User: A tyrosine sits on a strand in this site on the flavin reductase domain FMN-binding protein from Hyphomicrobium. How does this 70-residue minibinder meet it?

Target: MELDFDVMSAAQRFAFLTGAVVPRPIALISTLNPAGDCNAAPYTFFGLAGSDPPVVSVTVFPTADNRMKDTAANILRVNEFVVNLVSEELAGAMNVTCIDAPAGVSELQLAGLTSAPSVKIATPRIAQSPISLECVLHSIVPLGAKQSIILGRIVYAHIRDEFLLDAKAPLIDTPAMHLIGGMHGTSWYTRTADLFSMDRPVWSDWIKQGKASS

Starting binder: MTLLEKIEQKIIDLVKEHKKQGHLDNDINMGLVFRDLIKLVNDFLEEYKEDGFTITGKEVDDAFWDEAMR

Predicted structure:
Amino acid sequence: MELDFDVMSAAQRFAFLTGAVVPRPIALISTLNPAGDCNAAPYTFFGLAGSDPPVVSVTVFPTADNRMKDTAANILRVNEFVVNLVSEELAGAMNVTCIDAPAGVSELQLAGLTSAPSVKIATPRIAQSPISLECVLHSIVPLGAKQSIILGRIVYAHIRDEFLLDAKAPLIDTPAMHLIGGMHGTSWYTRTADLFSMDRPVWSDWIKQGKASS
Amino acid sequence: MTLLEKIEQKIIDLVKEHKKQGHLDNDINMGLVFRDLIKLVNDFLEEYKEDGFTITGKEVDDAFWDEAMR
């Protein structure tokens, strides 16, 4: 079966892509709202975009209404955000941050989350996250009128000491963080406990095994 | 109202309700919006199947985004 994306609606393209492009890493993004309070919302259109410079990408939907929970508007106003990675233990709290709470009600309090100060930026981090990445706005890539990719330069990272294998490398105990990924539909997530490894093949080993003439 | 005008109004009403609930803010919440939109359009197409009614992805998108970006 072949699908022509030019004849599909945005909703149909979204449904197919979010069911096919999985697993997706999750960013629980904290921002400063216009009142100076910490807002948080999760994003699964998130990825590592570069390492030198160190850059993450987050795709956001620009809104016409200037809502207090508008993560995109908050980033564009202050040029800062924090990426808080999401463990299994945080999954329920992350889900609660999707609630549109009325003015004066803290989404972090509803979720049982605590803000903590950042070091290089004013935007707070979420204390319960295994890793927080302090980001400054690097650039914005419009994907048309309806979505933009926000590229954030990572300027500081927080990691709990129990997840460091070697502080000098540094080397992270990635499986111990129990990070989750976004999956198909609107409510499916995956754990990251079932790992496998493969060594990359090299030509010299390939020839010795008789897989090509030497 | 034409059938096209009827479904366009239903799409507008769906968008207004999701905007009221703050669902146009991230990809997770937008998943709920688009799931509901697909169901709305498919149910309408089935209801008026005998009338030969069709709608293009562009027509759906025009109605949806005009209200969403308002």
């Amino acid at each position: 079966m072949e699908l022509d994306f030019d004849v599909m609606s945005a909703a149909q393209r979204f449904a197919f892509l979010t069911g096919a492009v999985v697993p997706r890493p999750i960013a629980l993004i904290s921002t400063l709202n216009p009142a100076g309070d910490c807002n948080a919302a999760p994003y699964t259109f998130f990825g590592l975009a570069g390492s030198d410079p160190p850059v993450v990408s987050v795709t956001v939907f620009p809104t016409a209404d200037n809502r207090m929970k508008d993560t995109a508007a908050n980033i564009l106003r202050v040029n800062e955000f924090v990426v808080n990675l999401v463990s299994e233990e945080l999954a329920g709290a992350m889900n609660v941050t999707c609630i549109d709470a009325p003015a004066g009600v803290s989404e972090l309090q509803l979720a049982g989350l605590t803000s903590a100060p950042s070091v290089k930026i004013a935007t707070p981090r979420i204390a319960q996250s295994p890793i927080s990445l302090e980001c400054v706005l690097h650039s914005i890539v419009p994907l048309g009128a309806k979505q933009s990719i926000i590229l954030g330069r990572i300027v500081y990272a927080h990691i709990r000491d129990e997840f460091l294998l070697d502080a000098k490398a540094p080397l992270i105990d990635t499986p111990a963080m129990h990070l989750i990924g976004g999956m198909h539909g609107t409510s499916w997530y995956t754990r990251t406990a079932d790992l496998f490894s493969m060594d990359r093949p090299v030509w010299s080993d390939w020839i010795k095994q008789g897989k090509a003439s030497s | 109202m034409t059938l096209l005008e009827k479904i366009e109004q239903k799409i507008i009403d769906l968008v207004k309700e999701h905007k009221k609930q703050g669902h146009l803010d991230n990809d997770i919440n937008m998943g709920l919006v688009f799931r509901d939109l697909i169901k709305l359009v498919n149910d309408f197409l089935e209801e008026y199947k005998e009338d030969g009614f069709t709608i293009t992805g562009k027509e759906v998108d025009d109605a949806f985004w005009d209200e969403a970006m308002r």

Expert: That tyrosine is target Y43, met by binder D25, N26 and D27 where a loop enters helix 2. Binder helices 2 and 3 also reach the target stretch from S9 to F14. All structures and outcomes here are computed, and none has been checked by experiment.

User: Binder D27 hydrogen-bonds to target T44 and F45, and G31 grazes target F14 and T186. Would D27E with G31Y make the binder better?

Expert: Probably not; it looks far worse. E27 keeps those bonds and Y31 reaches target F14, T18, G185 and T186, but binder N26 and N29 lose their bonds to the target backbone. The added bulk may displace them.

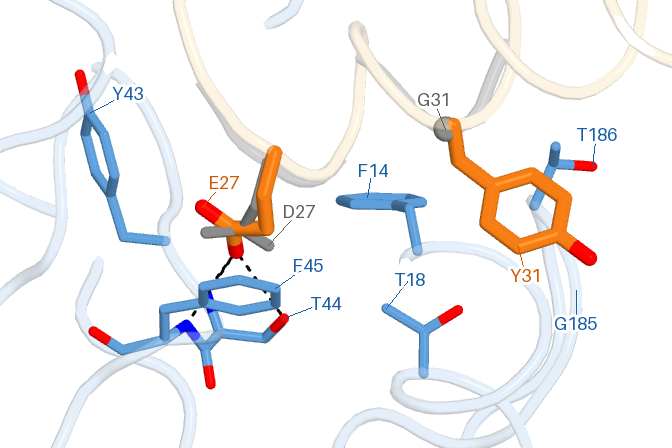
D27E and G31Y near target F14, T44 and T186, with old side chains gray, new ones orange and target residues blue. In every panel, a dashed line is a polar contact in that particular model; the text follows the consensus of the predictions, so the two can differ.

User: Binder M69, in helix 3, skims target P62, A64 and A145. Does M69L with G31A make a better binder?

Expert: Yes, it is predicted to, and both carry forward. A31 rests against target F14 and T186, while L69 stays peripheral. Binder I28 gains target C98, and M30 gains target F14. Alanine plausibly fills a small gap and steadies helix 2, though neither swap is isolated.

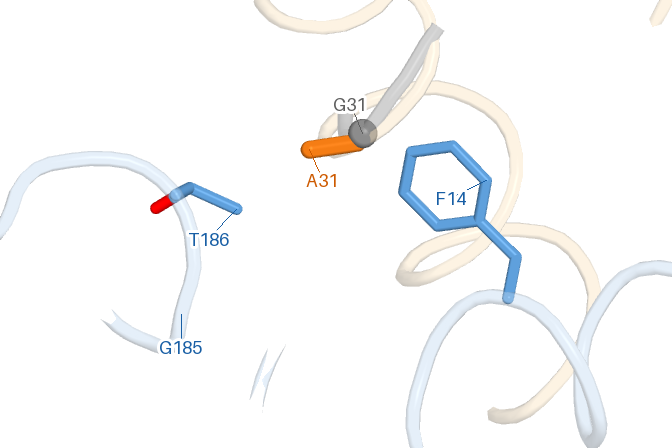
G31A beside target F14, G185 and T186.

User: Binder G22 brushes target D100, while L32, L37 and W65 meet target T186, A11 and A10/K146 respectively. With G22R, L32H, L37H and W65Y, does the binder hold on differently?

Expert: Yes, its predicted hold falls sharply, with no reliable placement on the target. Polar histidines may suit these leucine contacts poorly.

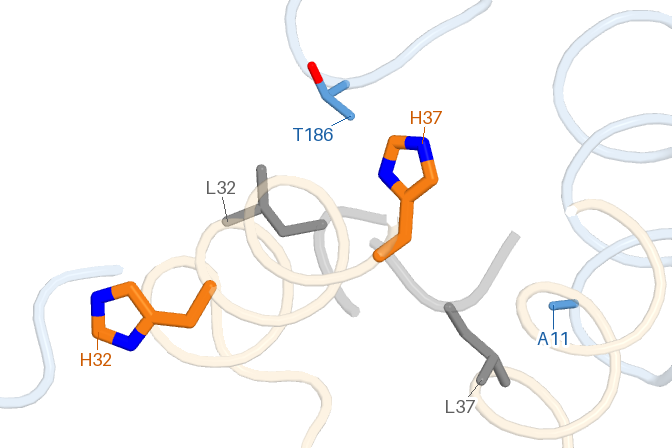
L32H and L37H overlaid on the earlier pose, near target T186 and A11.

User: Binder M30 lies against target F14 and F61, and G57 skirts target V7 to S9. Would M30F, G57P, W65F and L69D improve the best design so far?

Expert: Probably not; it looks much worse, and its position is uncertain. Proline could disturb helix 3, but any of these swaps might contribute.

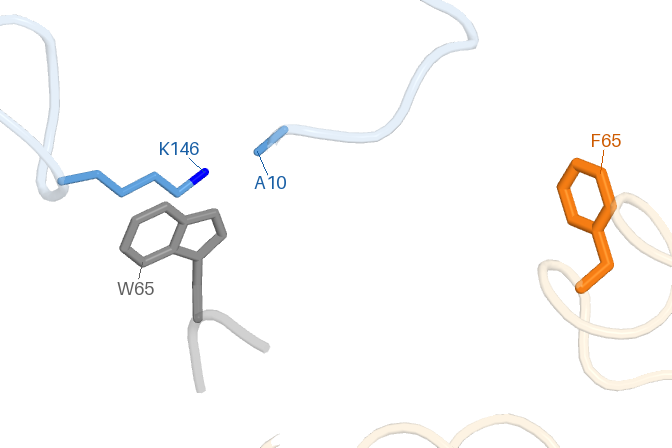
W65F on the earlier pose, near target A10 and K146.

User: Binder Q21 grazes target D100, I28 nestles against target P42, T44 and C98, and V60 meets target S9. Do Q21N, I28L, V60I and W65F make a better binder?

Expert: Yes, in the prediction, and all are kept. Their partners stay the same, except that F65 leaves target K146. Binder D27 gains target F61. Reshaped hydrophobic side chains may seat the helices better, but the contacts single out no swap.

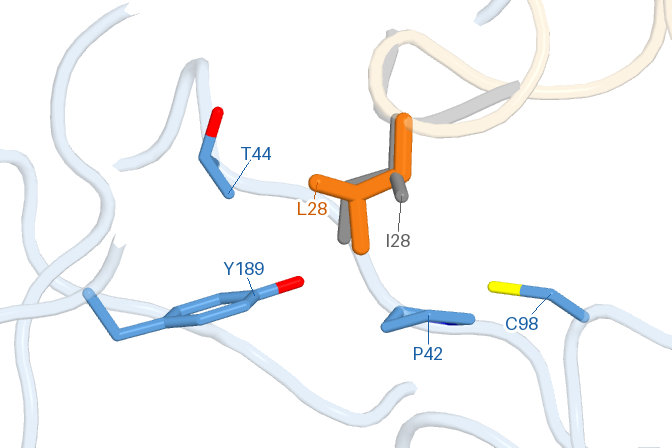
I28L among target P42, T44, C98 and Y189.

User: In the binder loop, G22 skims target R67 and D100, and N26 leans on target Y43. If we swap in G22S and N26M, does the hold change?

Expert: Yes, it is expected to weaken greatly, and no dependable complex emerges. The loop may need glycine's flexibility, asparagine's compact polar group, or both.

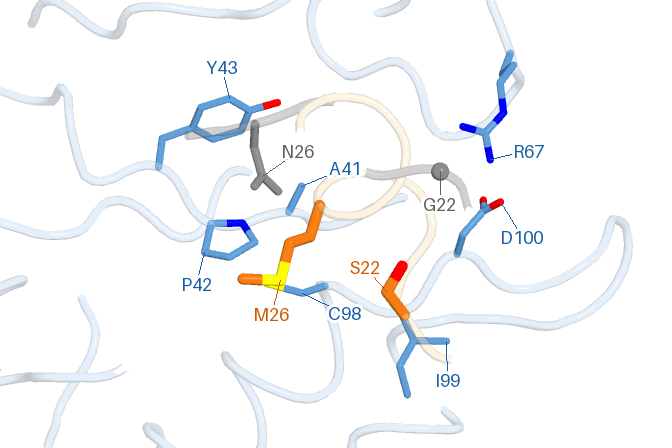
N26M and G22S on the earlier pose, near target P42, Y43 and D100.

User: Binder N29 bonds to target C98's backbone, R35 and I60 touch target T186 and S9 respectively, and D61 pairs with target R13. Would N29H, R35H, I60Q and D61S help?

Expert: Probably not; the design looks far worse and cannot be placed reliably. Serine cannot make D61's salt bridge, one of several possible costs.

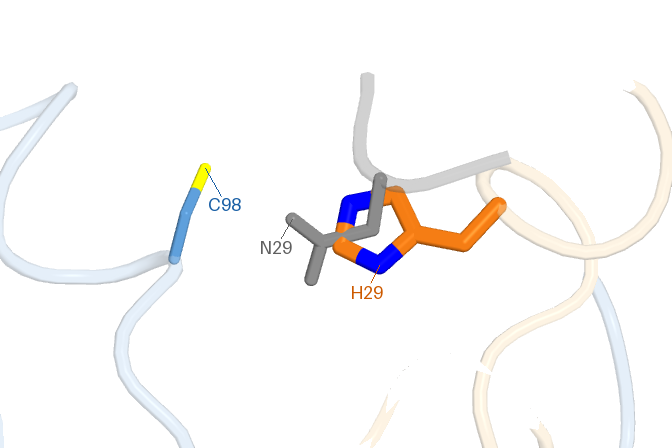
N29H on the earlier pose, beside target C98.

User: Binder L24 and D25 make backbone hydrogen bonds to target K146 and Y43, and D25 has a salt bridge to target K69. Do L24V and D25L improve things?

Expert: No, the prediction is much worse, with the arrangement unresolved. Branched valine and the lost charge may reshape the loop.

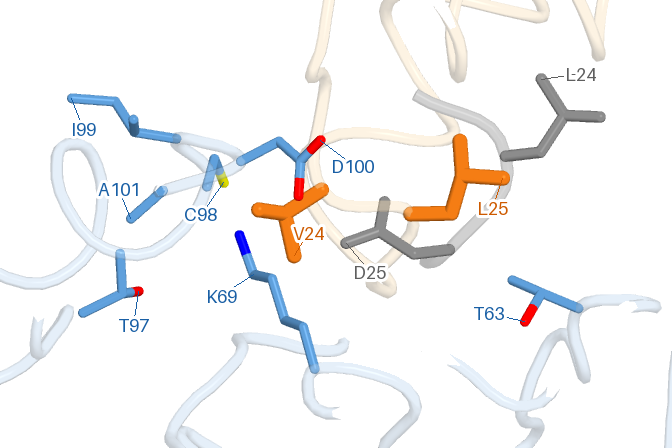
D25L and L24V on the earlier pose, near target T63, K69 and D100.

User: Binder G22 lies at the interface edge, and L37 covers target A11. With G22R and L37R, is the grip any different?

Expert: Yes, the modelled grip is far poorer, and new contacts are unclear. A long, charged arginine seems ill matched to alanine's methyl group, though losing the loop glycine could also explain it.

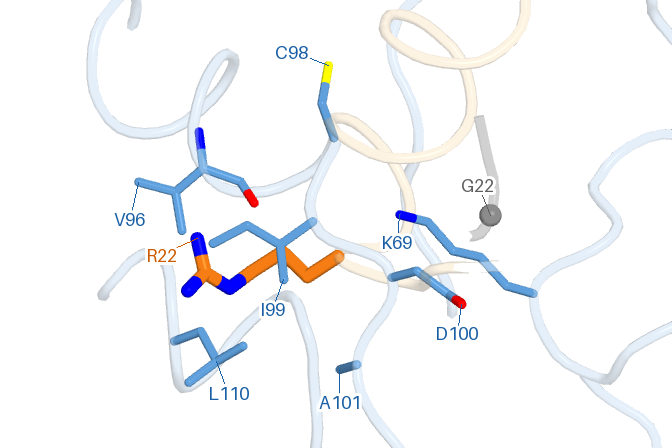
G22R on the earlier pose, near target K69, C98 and D100.

User: Binder A31 sits against target F14 and T186, and L37 against target A11. Would A31Y and L37W make the binder better?

Expert: Probably not; it looks far worse, without a credible bound position. Both designs with Y31 fare badly, suggesting limited room, although each carries another swap.

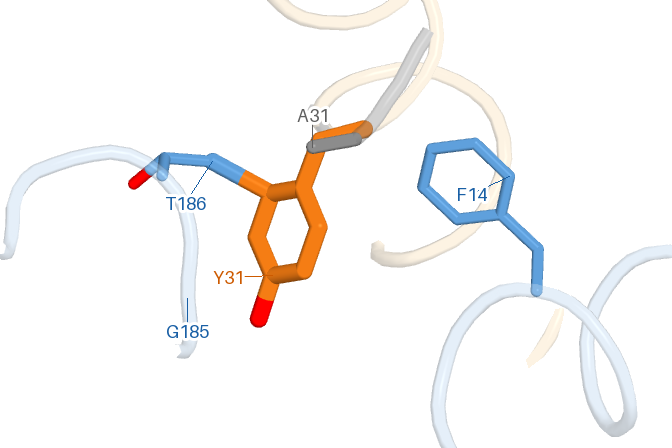
A31Y beside target F14, G185 and T186.

User: Binder D25 engages target Y43 and K69, while terminal R70 brushes target A64. Do D25H and R70Q make a better binder?

Expert: No, a much worse one is predicted, with no clear docking. Since R70 makes so little contact, disruption of the loop at D25 seems likelier.

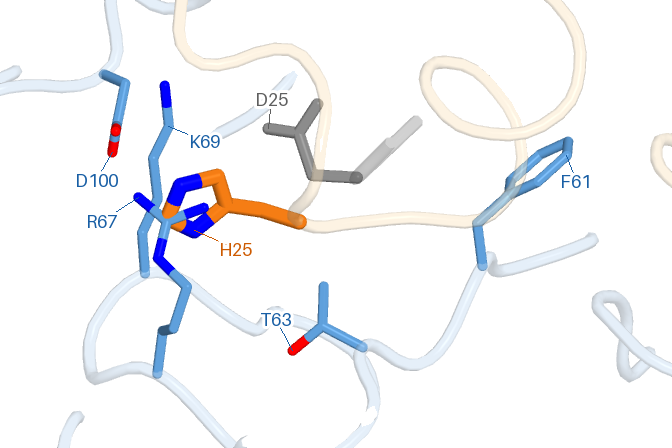
D25H on the earlier pose, near target F61, R67 and K69.

User: Binder N26 touches target Y43, and D27 tucks among target F14, Y43, T44, F45 and F61. If we swap in N26W and D27W, does it hold differently?

Expert: Yes, the computed hold drops steeply, leaving no trustworthy complex. Tryptophans probably crowd this spot and cannot reproduce aspartate's hydrogen bonds.

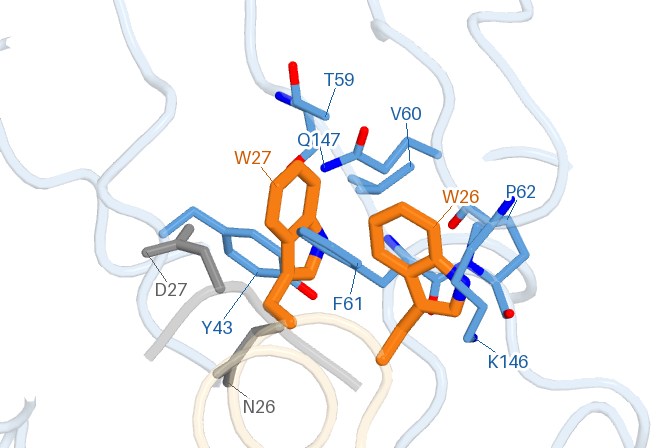
D27W and N26W on the earlier pose, near target Y43, F61 and K146.

User: Binder F34 contacts target A11 and F14, and L69 now meets target A145. Would F34P and L69G help?

Expert: Probably not; this looks far worse, and its placement is doubtful. Both swaps shrink hydrophobic side chains and may destabilize their helices.

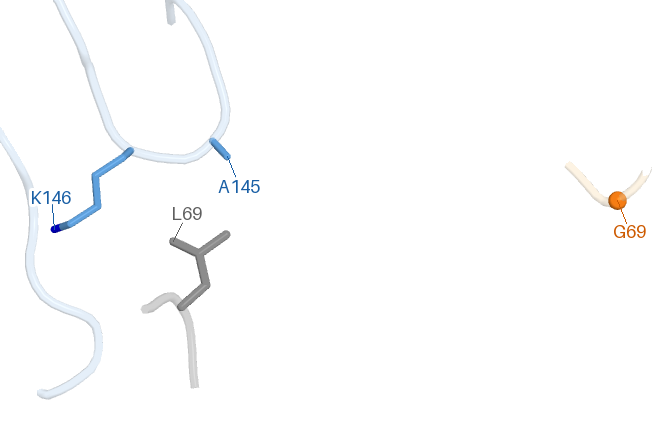
L69G on the earlier pose, near target A145 and K146.

User: Binder L28 fits against target P42, T44 and C98, and F65 against target A10. Do L28R and F65M improve the binder?

Expert: No, it is predicted to be much worse, with no settled fit. Arginine may push a charge into a largely nonpolar niche; methionine's share is unknown.

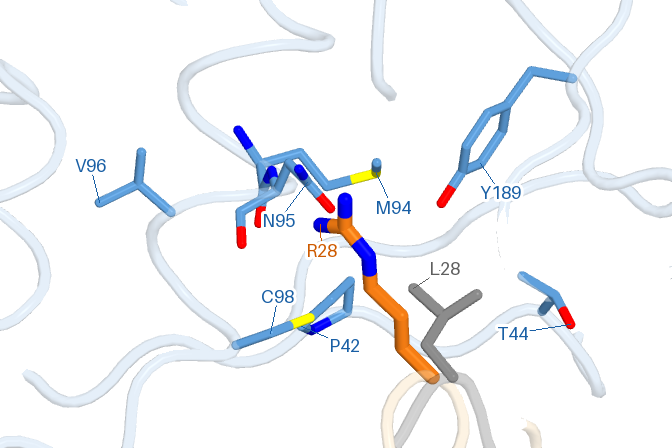
L28R on the earlier pose, among target P42, T44, C98 and Y189.

User: Binder N42 in helix 2 and A68 in helix 3 lack consistent target contacts. With N42D and A68V, does the hold change?

Expert: Yes, it is predicted to hold on better, making this the best design so far. V68 reaches target K146, while D42 still has no regular partner. Binder F34 gains target A10, and D25 loses its salt bridge. Valine may add useful nonpolar contact along the lysine, though D42 could help indirectly.

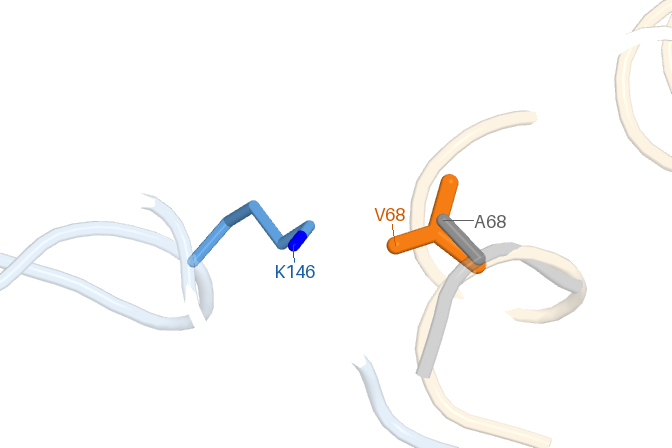
A68V beside target K146.

User: Binder D27 hydrogen-bonds to target T44 and F45, and F65 rests on target A10. Would D27V and F65M make it better?

Expert: Probably not; it looks far worse, with no convincing placement. Valine's side chain cannot accept those bonds. Still, F65M appears in both this trial and the L28R one, so it may share the blame.

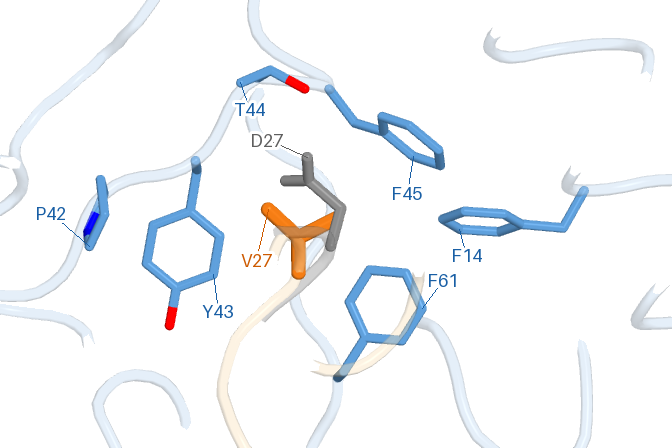
D27V on the earlier pose, among target F14, Y43, T44 and F45.

User: Binder N29 bonds to target C98's backbone, while loop residue F53 has no lasting target contact. Do N29E and F53L make a better binder?

Expert: No, a far worse one in the model. Neither new residue engages the target steadily, binder L24 and N26 lose hydrogen bonds, and D27 leaves target F61. Glutamate lacks asparagine's donor group, which the backbone bond probably needs.

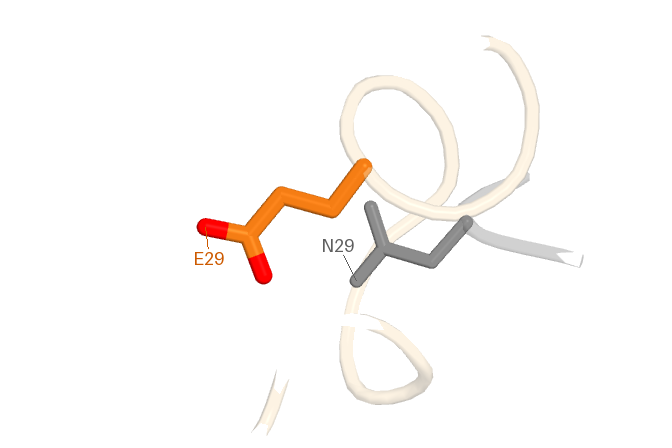
N29E with the old binder laid onto the new pose and no target residue close enough to draw.

User: Binder L24 makes a backbone bond to target K146, and L32 presses on target T186. If we swap in L24Y and L32A, does it hold differently?

Expert: Yes, it is expected to hold far less well. Y24 loses that bond and only grazes target F61, and A32 hardly reaches target T186. Binder H23 gains target D100, but N26, M30 and F34 all lose contacts. A shifted loop and a shortened side chain may together loosen the fit.

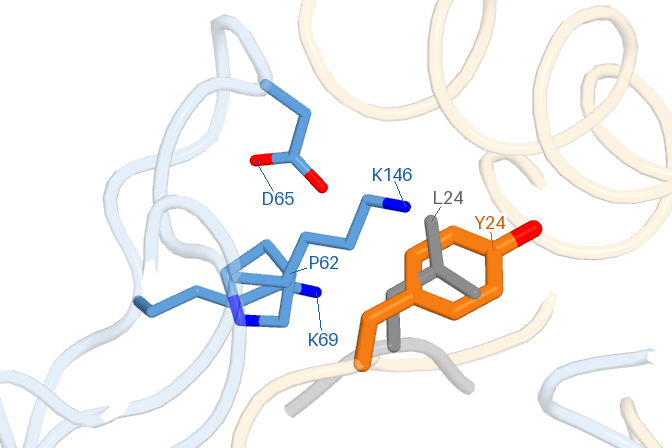
L24Y near target P62, D65, K69 and K146.

User: Which design is best overall?

Expert: The one carrying Q21N, I28L, G31A, N42D, V60I, W65F, A68V and M69L. It is predicted to be far better than the start, with a confidently modelled interface.

Final binder: MTLLEKIEQKIIDLVKEHKKNGHLDNDLNMALVFRDLIKLVDDFLEEYKEDGFTITGKEIDDAFFDEVLR

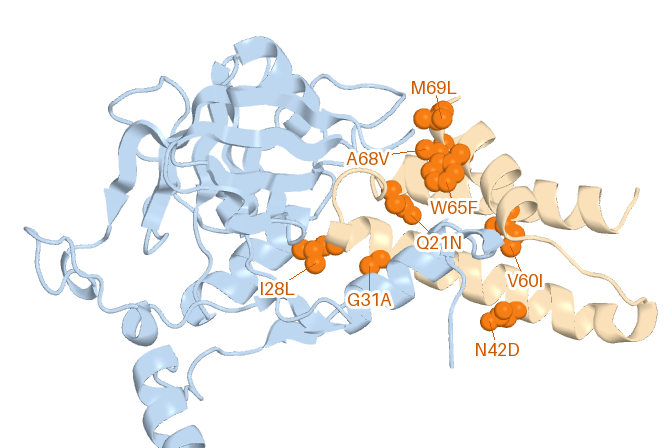
The final complex, with the target pale blue, the binder pale orange and side chains that differ from the start as orange spheres.

User: What does this target want from a binder?

Expert: The predictions favor compact polar residues that bond to the target backbone: binder N26 to target P42, D27 to T44 and F45, N29 to C98, and D61 to A10, with a salt bridge to target R13. Binder L24 and D25 add backbone bonds from the loop.

Around these, they favor well-sized hydrophobic side chains: binder L28 by target P42 and C98, M30 and a small A31 by target F14, L32 by target T186, and F34, L37 and I38 over target A11. Binder I60, F65, V68 and L69 extend this contact along helix 3.

They disfavor designs that replace the polar anchors or binder G22, put a large ring at 31, charge at 28 or 37, or proline in a helix. Because every trial combines swaps, these preferences for individual positions remain inferences.